# Substitutions in a nanobody designed against a DUF2960 family protein

The starting design is a nanobody (VHH) modelled against a largely helical surface of a DUF2960 family protein from Gammaproteobacteria. All structures and binding outcomes here are computed predictions, with nothing measured in an assay.

Target sequence: MARIVRYTYKSETKEIPFSFREFHGPFEAAAAAEGIDISDFDTMLKQVEMASNNPGAVKDFRHSYFTKLGFSKVRFVKED

Starting binder sequence: EVQLLESGGGEVQPGGSLRLSCAASGFTDSDFLDSWYRQAPGKQREWVSVIFDEDSKLYAESVKGRFTISRDNAKNTLYLQMSSLRAEDTAVYYCARFAISGRRVGFQSWGQGTLVTVKP

Predicted starting complex, target first:
């Protein structure tokens, strides 16, 4: 399924194509588009997801972390 | 050149409390994701807790409600307050630091570990 991710990085808003074949979610795709290597973070977060019974808290933690990196308004958008 | 040094381990009775510290030095970055791991004899190292900031903390289910992670950025020190300790908490505890270095968010260092023994 083809999708578009829209995100703002340090005051610039961009749209990129997205595939679940390449990325777990829109934050990971946005980081890759900006050339930010998050592979160690992603590995650690998988351990966190396996060890925690609170998927909502893990989602909020990921959001806070990407916000600190300079990302905002990261979401899938409807292509017209 | 970068160092993490854990301390505060020791022997404690079941139900007891300990506070672990992790002193960081030599780091030049300003934004860190810090975590605690532990390794019991004969087992794989397992994740315990992570902190990004005061409002962003996570815990393994096995320690949730009993352990509290915190950080004092002015002292460059990470803490793990452990309470209601159980025999299964016996392990060497390690701190780890992840930092943005250039365009990479990645692992920087492990500490040497501090031993926590909860007596039977």

Numbering runs sequentially along each chain and follows no antibody scheme.

Binder L33 in CDR1 and V50, F52 and L58 in CDR2 gather around target F61, with L33 and F52 also reaching target Y65. Nearby, binder D31 forms a salt bridge with target K68. In the framework, Y37 hydrogen-bonds to target Q47, and W47 rests against target V48 and A51. CDR3 sets I100 and V105 against target L69, while its arginines reach target E34, D37 and D40.

## F32Y/L33I

The predicted effect of F32Y/L33I is improved target engagement relative to the start. Binder L33 lies against target F41, M44, F61 and Y65, whereas I33, branched closer to its backbone, meets target Y65 and K68. Binder F32 has no stable partner, and Y32 only grazes target K68.

Elsewhere, binder F52 gains a backbone hydrogen bond to target K68, and the packing of binder W47, V50 and L58 shifts. The benefit may come from this resettling, though neither substitution is tested alone. Both carry forward in the running best.

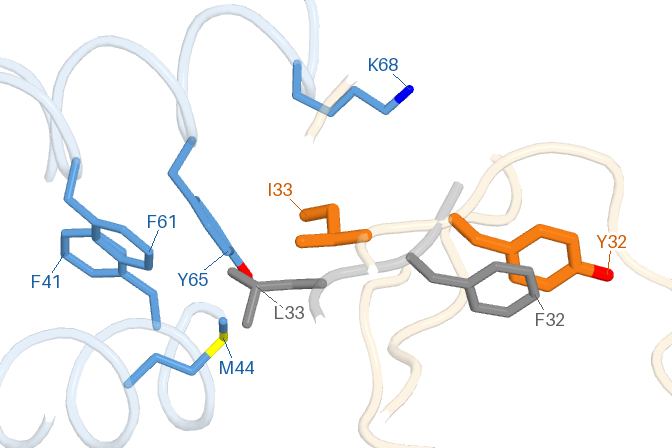
L33I and F32Y near target F41, M44, F61, Y65 and K68, with old side chains gray, new ones orange and target residues blue. Dashes in these pictures mark polar contacts in a single prediction; the discussion ignores those that don't recur across predictions.

## I100R/F107L

The I100R/F107L variant's predicted grip is far looser than that of the running best. Binder position 100 trades packing against target K68 and L69 for a salt bridge with target D40, while position 107 loses its backbone hydrogen bond to that aspartate. The binder also sits differently, so the new charge pair comes as part of a rearranged interface. Neither substitution is kept.

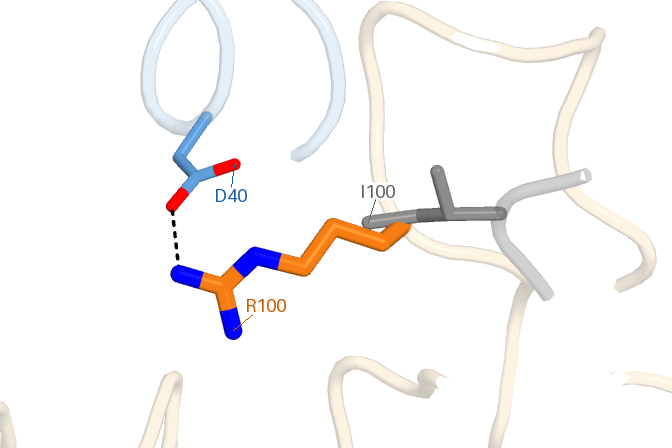
I100R and target D40, with the old binder laid onto the new pose.

## V105R

The binder with V105R is predicted to fall far short of the running best. Binder V105 rests against target L69, but with arginine there, no reliable binding arrangement emerges. A long, charged side chain probably suits this nonpolar contact poorly, and valine stays.

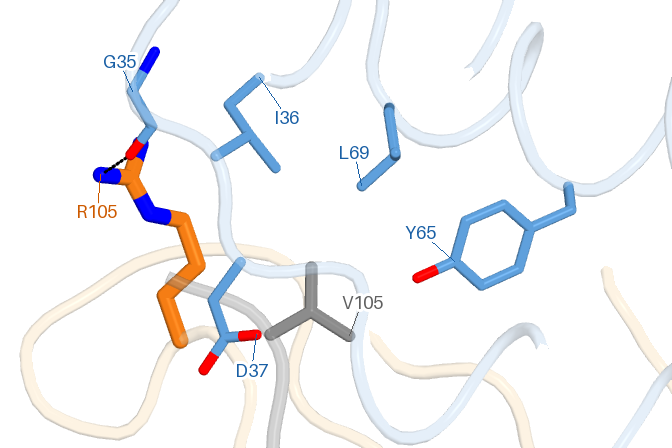
V105R with target G35, I36, D37, Y65 and L69.

## D31G/F107R

Predicted affinity for D31G/F107R is compromised. Glycine removes the salt bridge from binder D31 to target K68, and R107 merely brushes target D40, where F107 makes a backbone hydrogen bond. Binder E61 gains a backbone hydrogen bond with target A51, apparently too little to compensate. Either substitution could be responsible, and both are dropped.

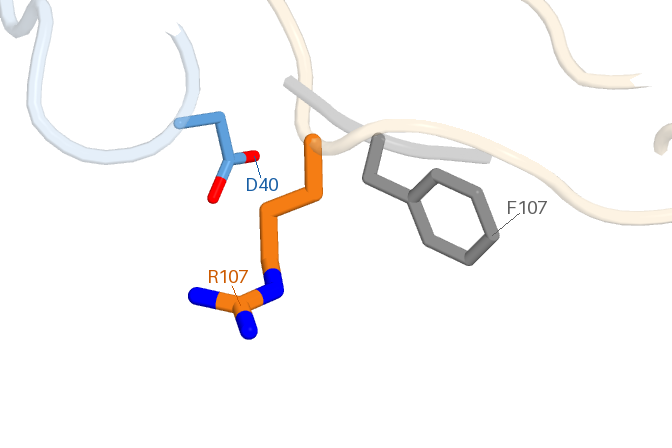
F107R beside target D40.

## I33Q

I33Q sharply reduces modelled target engagement. Binder I33 sits against target Y65 and K68, while the glutamine variant cannot be placed with confidence. The likely difficulty is putting a polar amide where a hydrocarbon side chain covers an aromatic ring. Isoleucine remains.

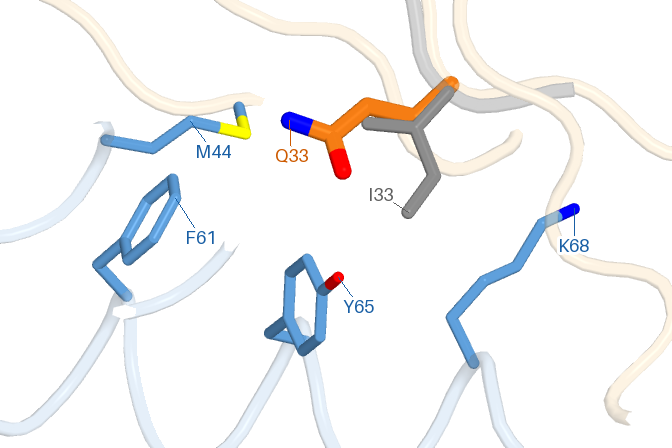
I33Q laid onto the earlier design's pose, with target M44, F61, Y65 and K68.

## D31Y/V105Y

With D31Y/V105Y, the computed grip is much looser than before. The pair replaces the aspartate that bridges to target K68 and the valine that touches target L69, and the model finds no dependable pose. The bulky rings may crowd either site, but their effects cannot be separated. The running best is unchanged.

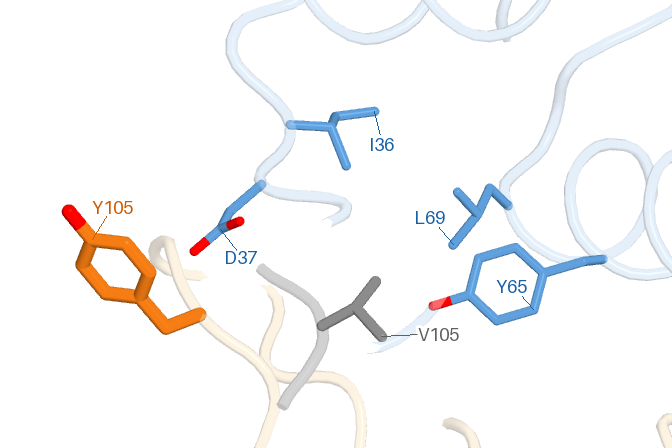
V105Y laid onto the earlier design's pose, with target I36, D37, Y65 and L69.

## F98G/R103K

The binder with F98G/R103K roughly matches the running best in predicted binding. Glycine gives up the packing of F98 against target D40 and M44, although binder Q108 now reaches that methionine. K103 preserves the arginine's salt bridge to target E34 and the hydrogen bond to its backbone, and adds contact with target Y9 and I36. Gains may offset losses, or both positions may matter little. The pair is not adopted.

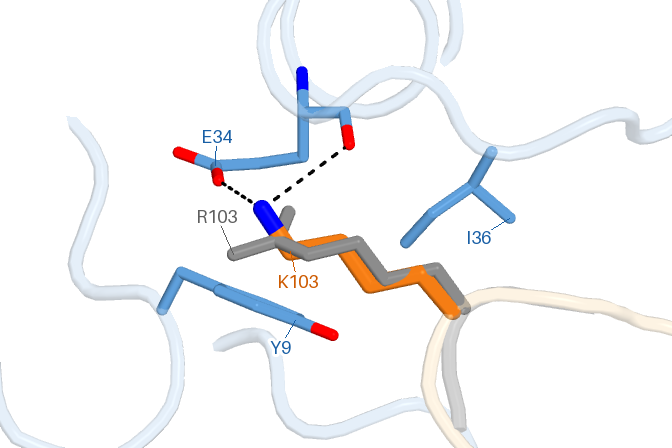
R103K with target Y9, E34 and I36.

## Y32N/F52Y

Expected affinity for Y32N/F52Y is severely compromised. Binder Y32 only skims target K68, whereas F52 nestles among target F61, S64, Y65 and K68. The variant has no trustworthy pose to inspect. Adding a hydroxyl to such a closely surrounded ring is a plausible cause, although Y32N may contribute. Both are set aside.

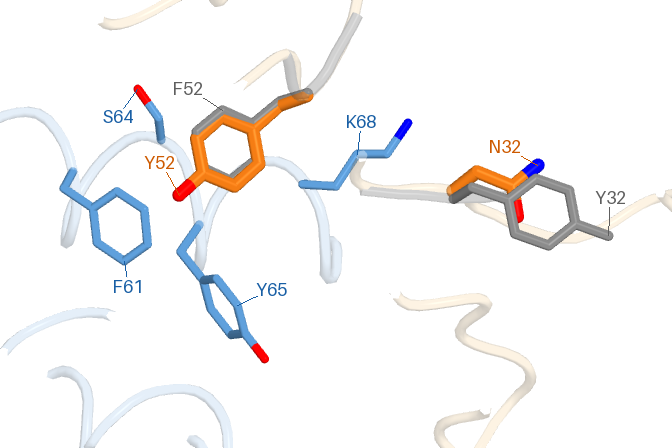
F52Y and Y32N laid onto the earlier design's pose, with target F61, S64, Y65 and K68.

## F52Y/R103K

F52Y/R103K greatly reduces predicted engagement. Binder Y52 still touches target F61 and K68, but loses the packing against target S64 and Y65 and the backbone hydrogen bond to K68. Binder I33 also parts from that lysine. Position 103 exchanges its bonds to target E34 for a backbone hydrogen bond with target D37.

Since R103K is tolerated alongside F98G, suspicion falls on F52Y, though no variant isolates it. Neither is retained.

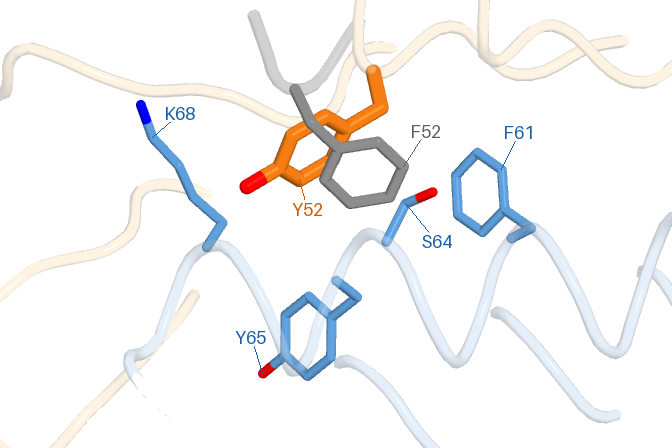
F52Y among target F61, S64, Y65 and K68.

## D31A

The D31A variant's modelled grip is looser than before. Alanine barely reaches target K68 and cannot replace the aspartate's salt bridge. Binder E61 again gains a backbone hydrogen bond with target A51, without making up the difference. This single substitution suggests that target K68 favors a polar partner here, and it is not kept.

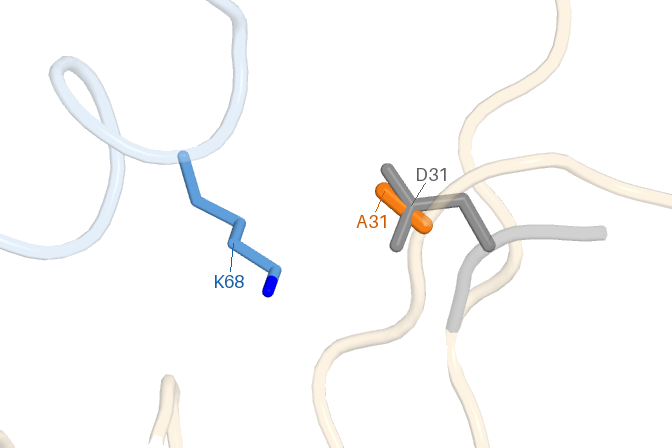
D31A beside target K68.

## D31N/G102D

The binder with D31N/G102D is predicted to outbind the running best. In place of the salt bridge, N31 lies against target K68 and hydrogen-bonds to both its side chain and its backbone. An amide can donate as well as accept hydrogen bonds, which may make it a better match than a carboxylate. Binder position 102 moves from a glancing contact with target Y9 to one with target K10. The two substitutions share the result, and both carry forward.

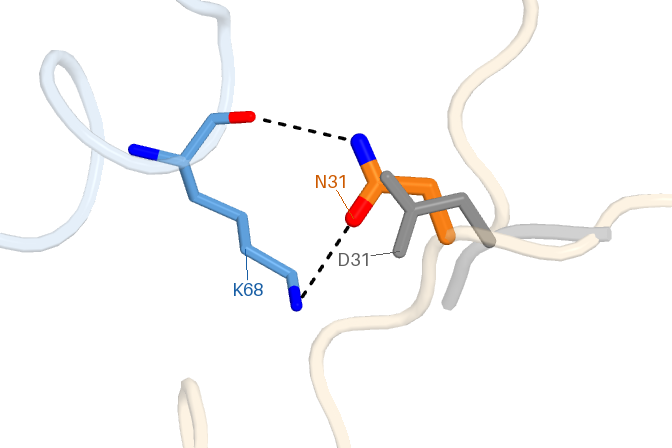
D31N beside target K68.

## F52N

Computed affinity for F52N is badly compromised relative to the new running best. Asparagine removes the ring that fits among target F61, S64, Y65 and K68, and the binder's placement becomes uncertain. A small polar group presumably cannot cover this aromatic surface. Phenylalanine stays.

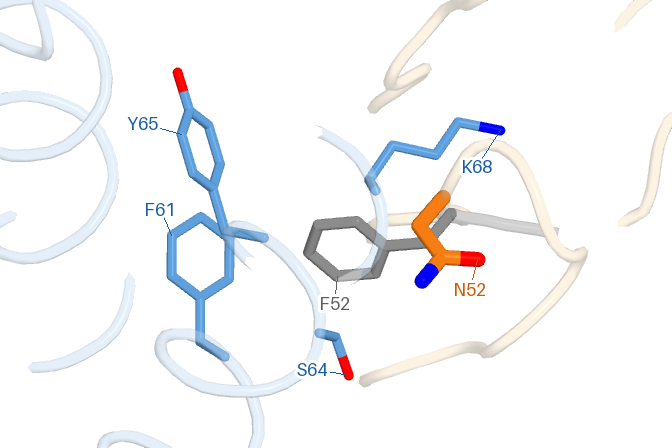
F52N laid onto the earlier design's pose, with target F61, S64, Y65 and K68.

## N31K

The predicted effect of N31K is a large loss of engagement. The amide that hydrogen-bonds to target K68 gives way to a longer, positive side chain, and no convincing pose results. Repulsion between the lysines is a reasonable inference. The binder keeps N31.

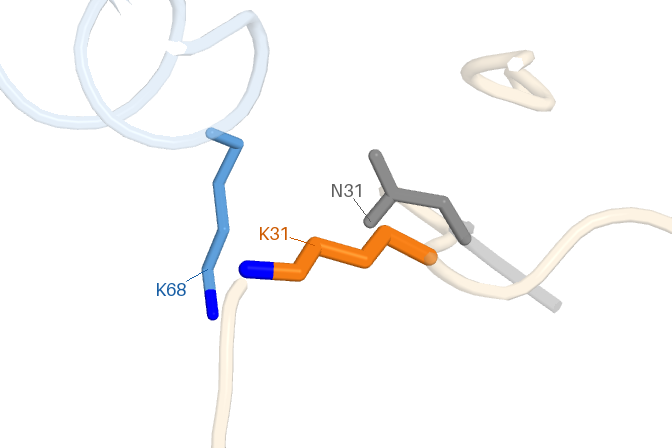
N31K beside target K68.

## R103G

The R103G variant's predicted grip is tighter than before. Although binder R103 bonds to target E34 in earlier designs, it has no lasting contact in the current running best. G103 lightly touches target Y9 and K10, which hardly explains the gain. Removing an idle charge or letting CDR3 bend more freely may help. R103G joins the running best.

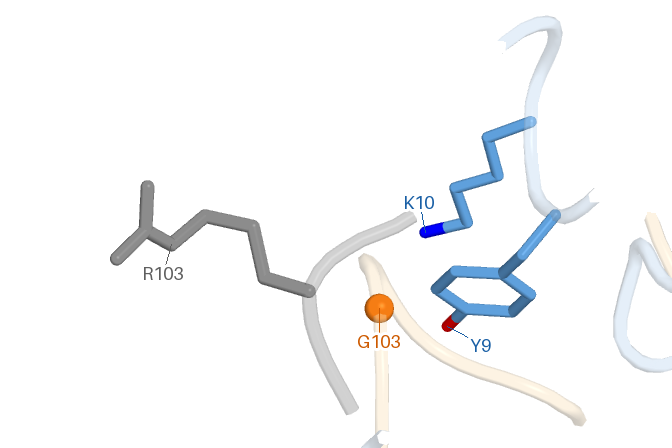
R103G with target Y9 and K10, with the old binder laid onto the new pose.

## F52W/G106R

The binder with F52W/G106R is expected to underperform the running best by a wide margin. Binder F52 fits closely against target F61 and Y65, while G106 just grazes target D40. With both enlarged, the model cannot settle on a placement. Tryptophan may overfill its site, or arginine may disturb CDR3. Both are discarded.

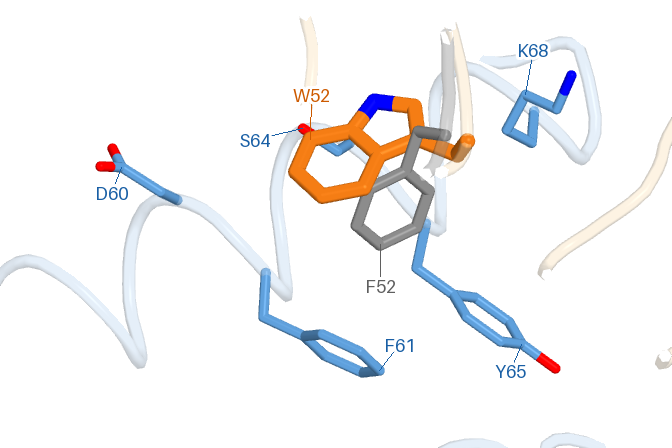
F52W laid onto the earlier design's pose, with target D60, F61, S64, Y65 and K68.

## Y32E/D102E

Modelled affinity for Y32E/D102E is heavily compromised. In the running best, binder Y32 makes a backbone hydrogen bond to target K68. E32 scarcely touches that lysine, and neighboring binder N31 loses its hydrogen bonds to it too. Position 102 brushes target K10 with either acid. The contacts point toward disruption of CDR1, without proving Y32E responsible, and the pair is dropped.

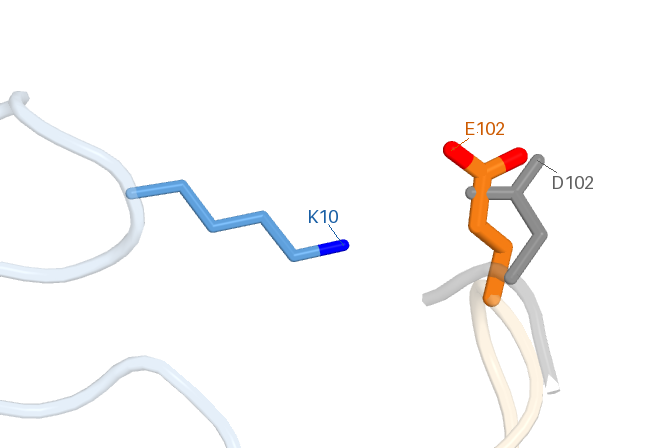
D102E beside target K10.

## F52R/F98E

F52R/F98E strongly reduces computed engagement. Charged side chains replace the F52 ring beside target F61 and Y65 and the F98 ring against target D40, M44 and Y65. No reliable pose remains. Lost aromatic packing could account for this, as could an acid placed near target D40. The running best stands.

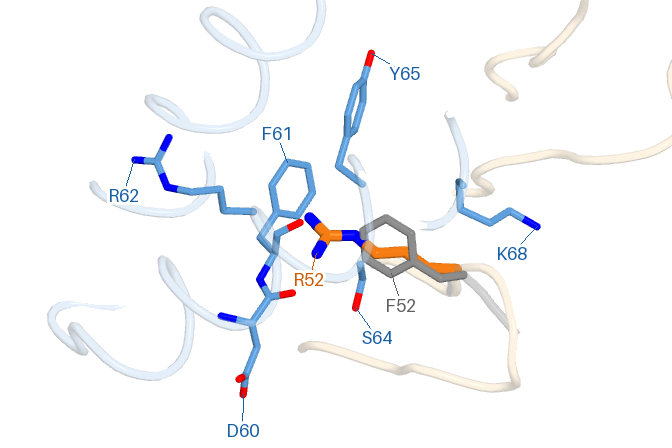
F52R laid onto the earlier design's pose, with target D60, F61, R62, S64, Y65 and K68.

## N31D

With N31D, the expected grip is looser than before. The salt bridge to target K68 returns, but the hydrogen bonds from binder N31 and Y32 to that residue disappear. Binder F98 also leaves target Y65, and binder R104 loses its bond to the backbone of target E34. This reversal isolates position 31 and suggests that the amide's hydrogen bonds are worth more here than a charge pair. Asparagine is retained.

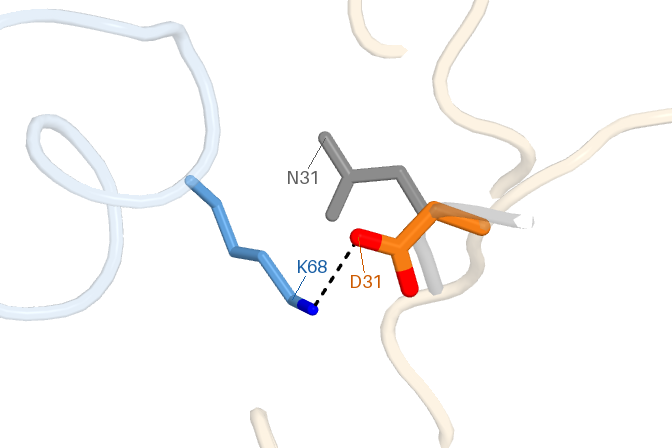
N31D beside target K68.

## F98R

The binder with F98R is predicted to perform about as well as the running best. R98 still lies against target D40 and M44 and adds a salt bridge to the aspartate, but no longer reaches target Y65. Among other shifts, binder V50 moves from target F61 to M44. The new charge pair may simply balance what is lost, and F98 stays.

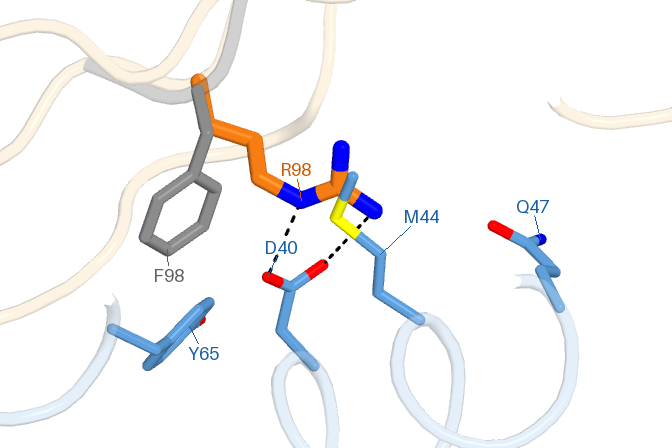
F98R with target D40, M44, Q47 and Y65.

## The final design

The overall best design carries D31N/F32Y/L33I/G102D/R103G. Its predicted binding is far better than that of the start, although confidence in its modelled interface is only moderate.

Final binder sequence: EVQLLESGGGEVQPGGSLRLSCAASGFTDSNYIDSWYRQAPGKQREWVSVIFDEDSKLYAESVKGRFTISRDNAKNTLYLQMSSLRAEDTAVYYCARFAISDGRVGFQSWGQGTLVTVKP

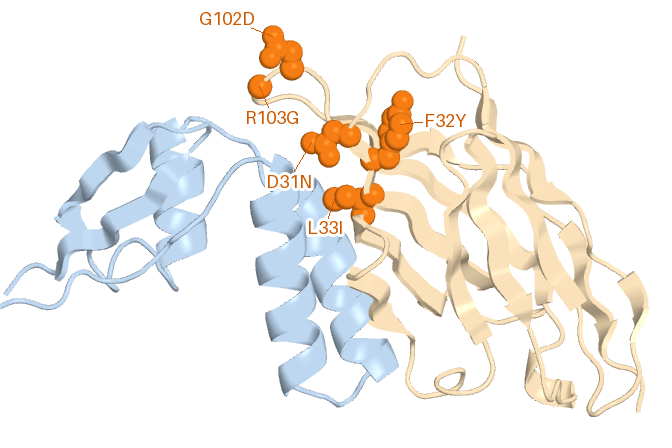
The whole final complex, with the target pale blue, the binder pale orange and side chains that differ from the start as orange spheres.

## What this target wants from a binder

The predictions favor nonpolar packing around target F61, Y65 and L69, combined with hydrogen bonds to target K68. Binder position 52 does best as phenylalanine: every variant replacing it fares far worse, although only asparagine is tried alone. Compact hydrophobic residues suit binder positions 33 and 105, where glutamine and arginine, respectively, are costly.

At binder position 31, asparagine is favored over aspartate, while alanine and especially lysine are disfavored. Binder Y32 adds a backbone hydrogen bond to target K68, and I100 covers target K68 and L69, though neither is tested separately. Binder Y37, W47, V50, S56, L58, E61 and R104 complete the interface, but are never varied.

Parts of CDR3 allow more freedom. Binder position 98 accepts arginine, or glycine when paired with R103K, and position 103 favors glycine over an arginine that has no partner. Above all, the predictions argue against trading close packing or well-placed hydrogen bonds for charge alone, since a new salt bridge does not by itself improve expected affinity for this target.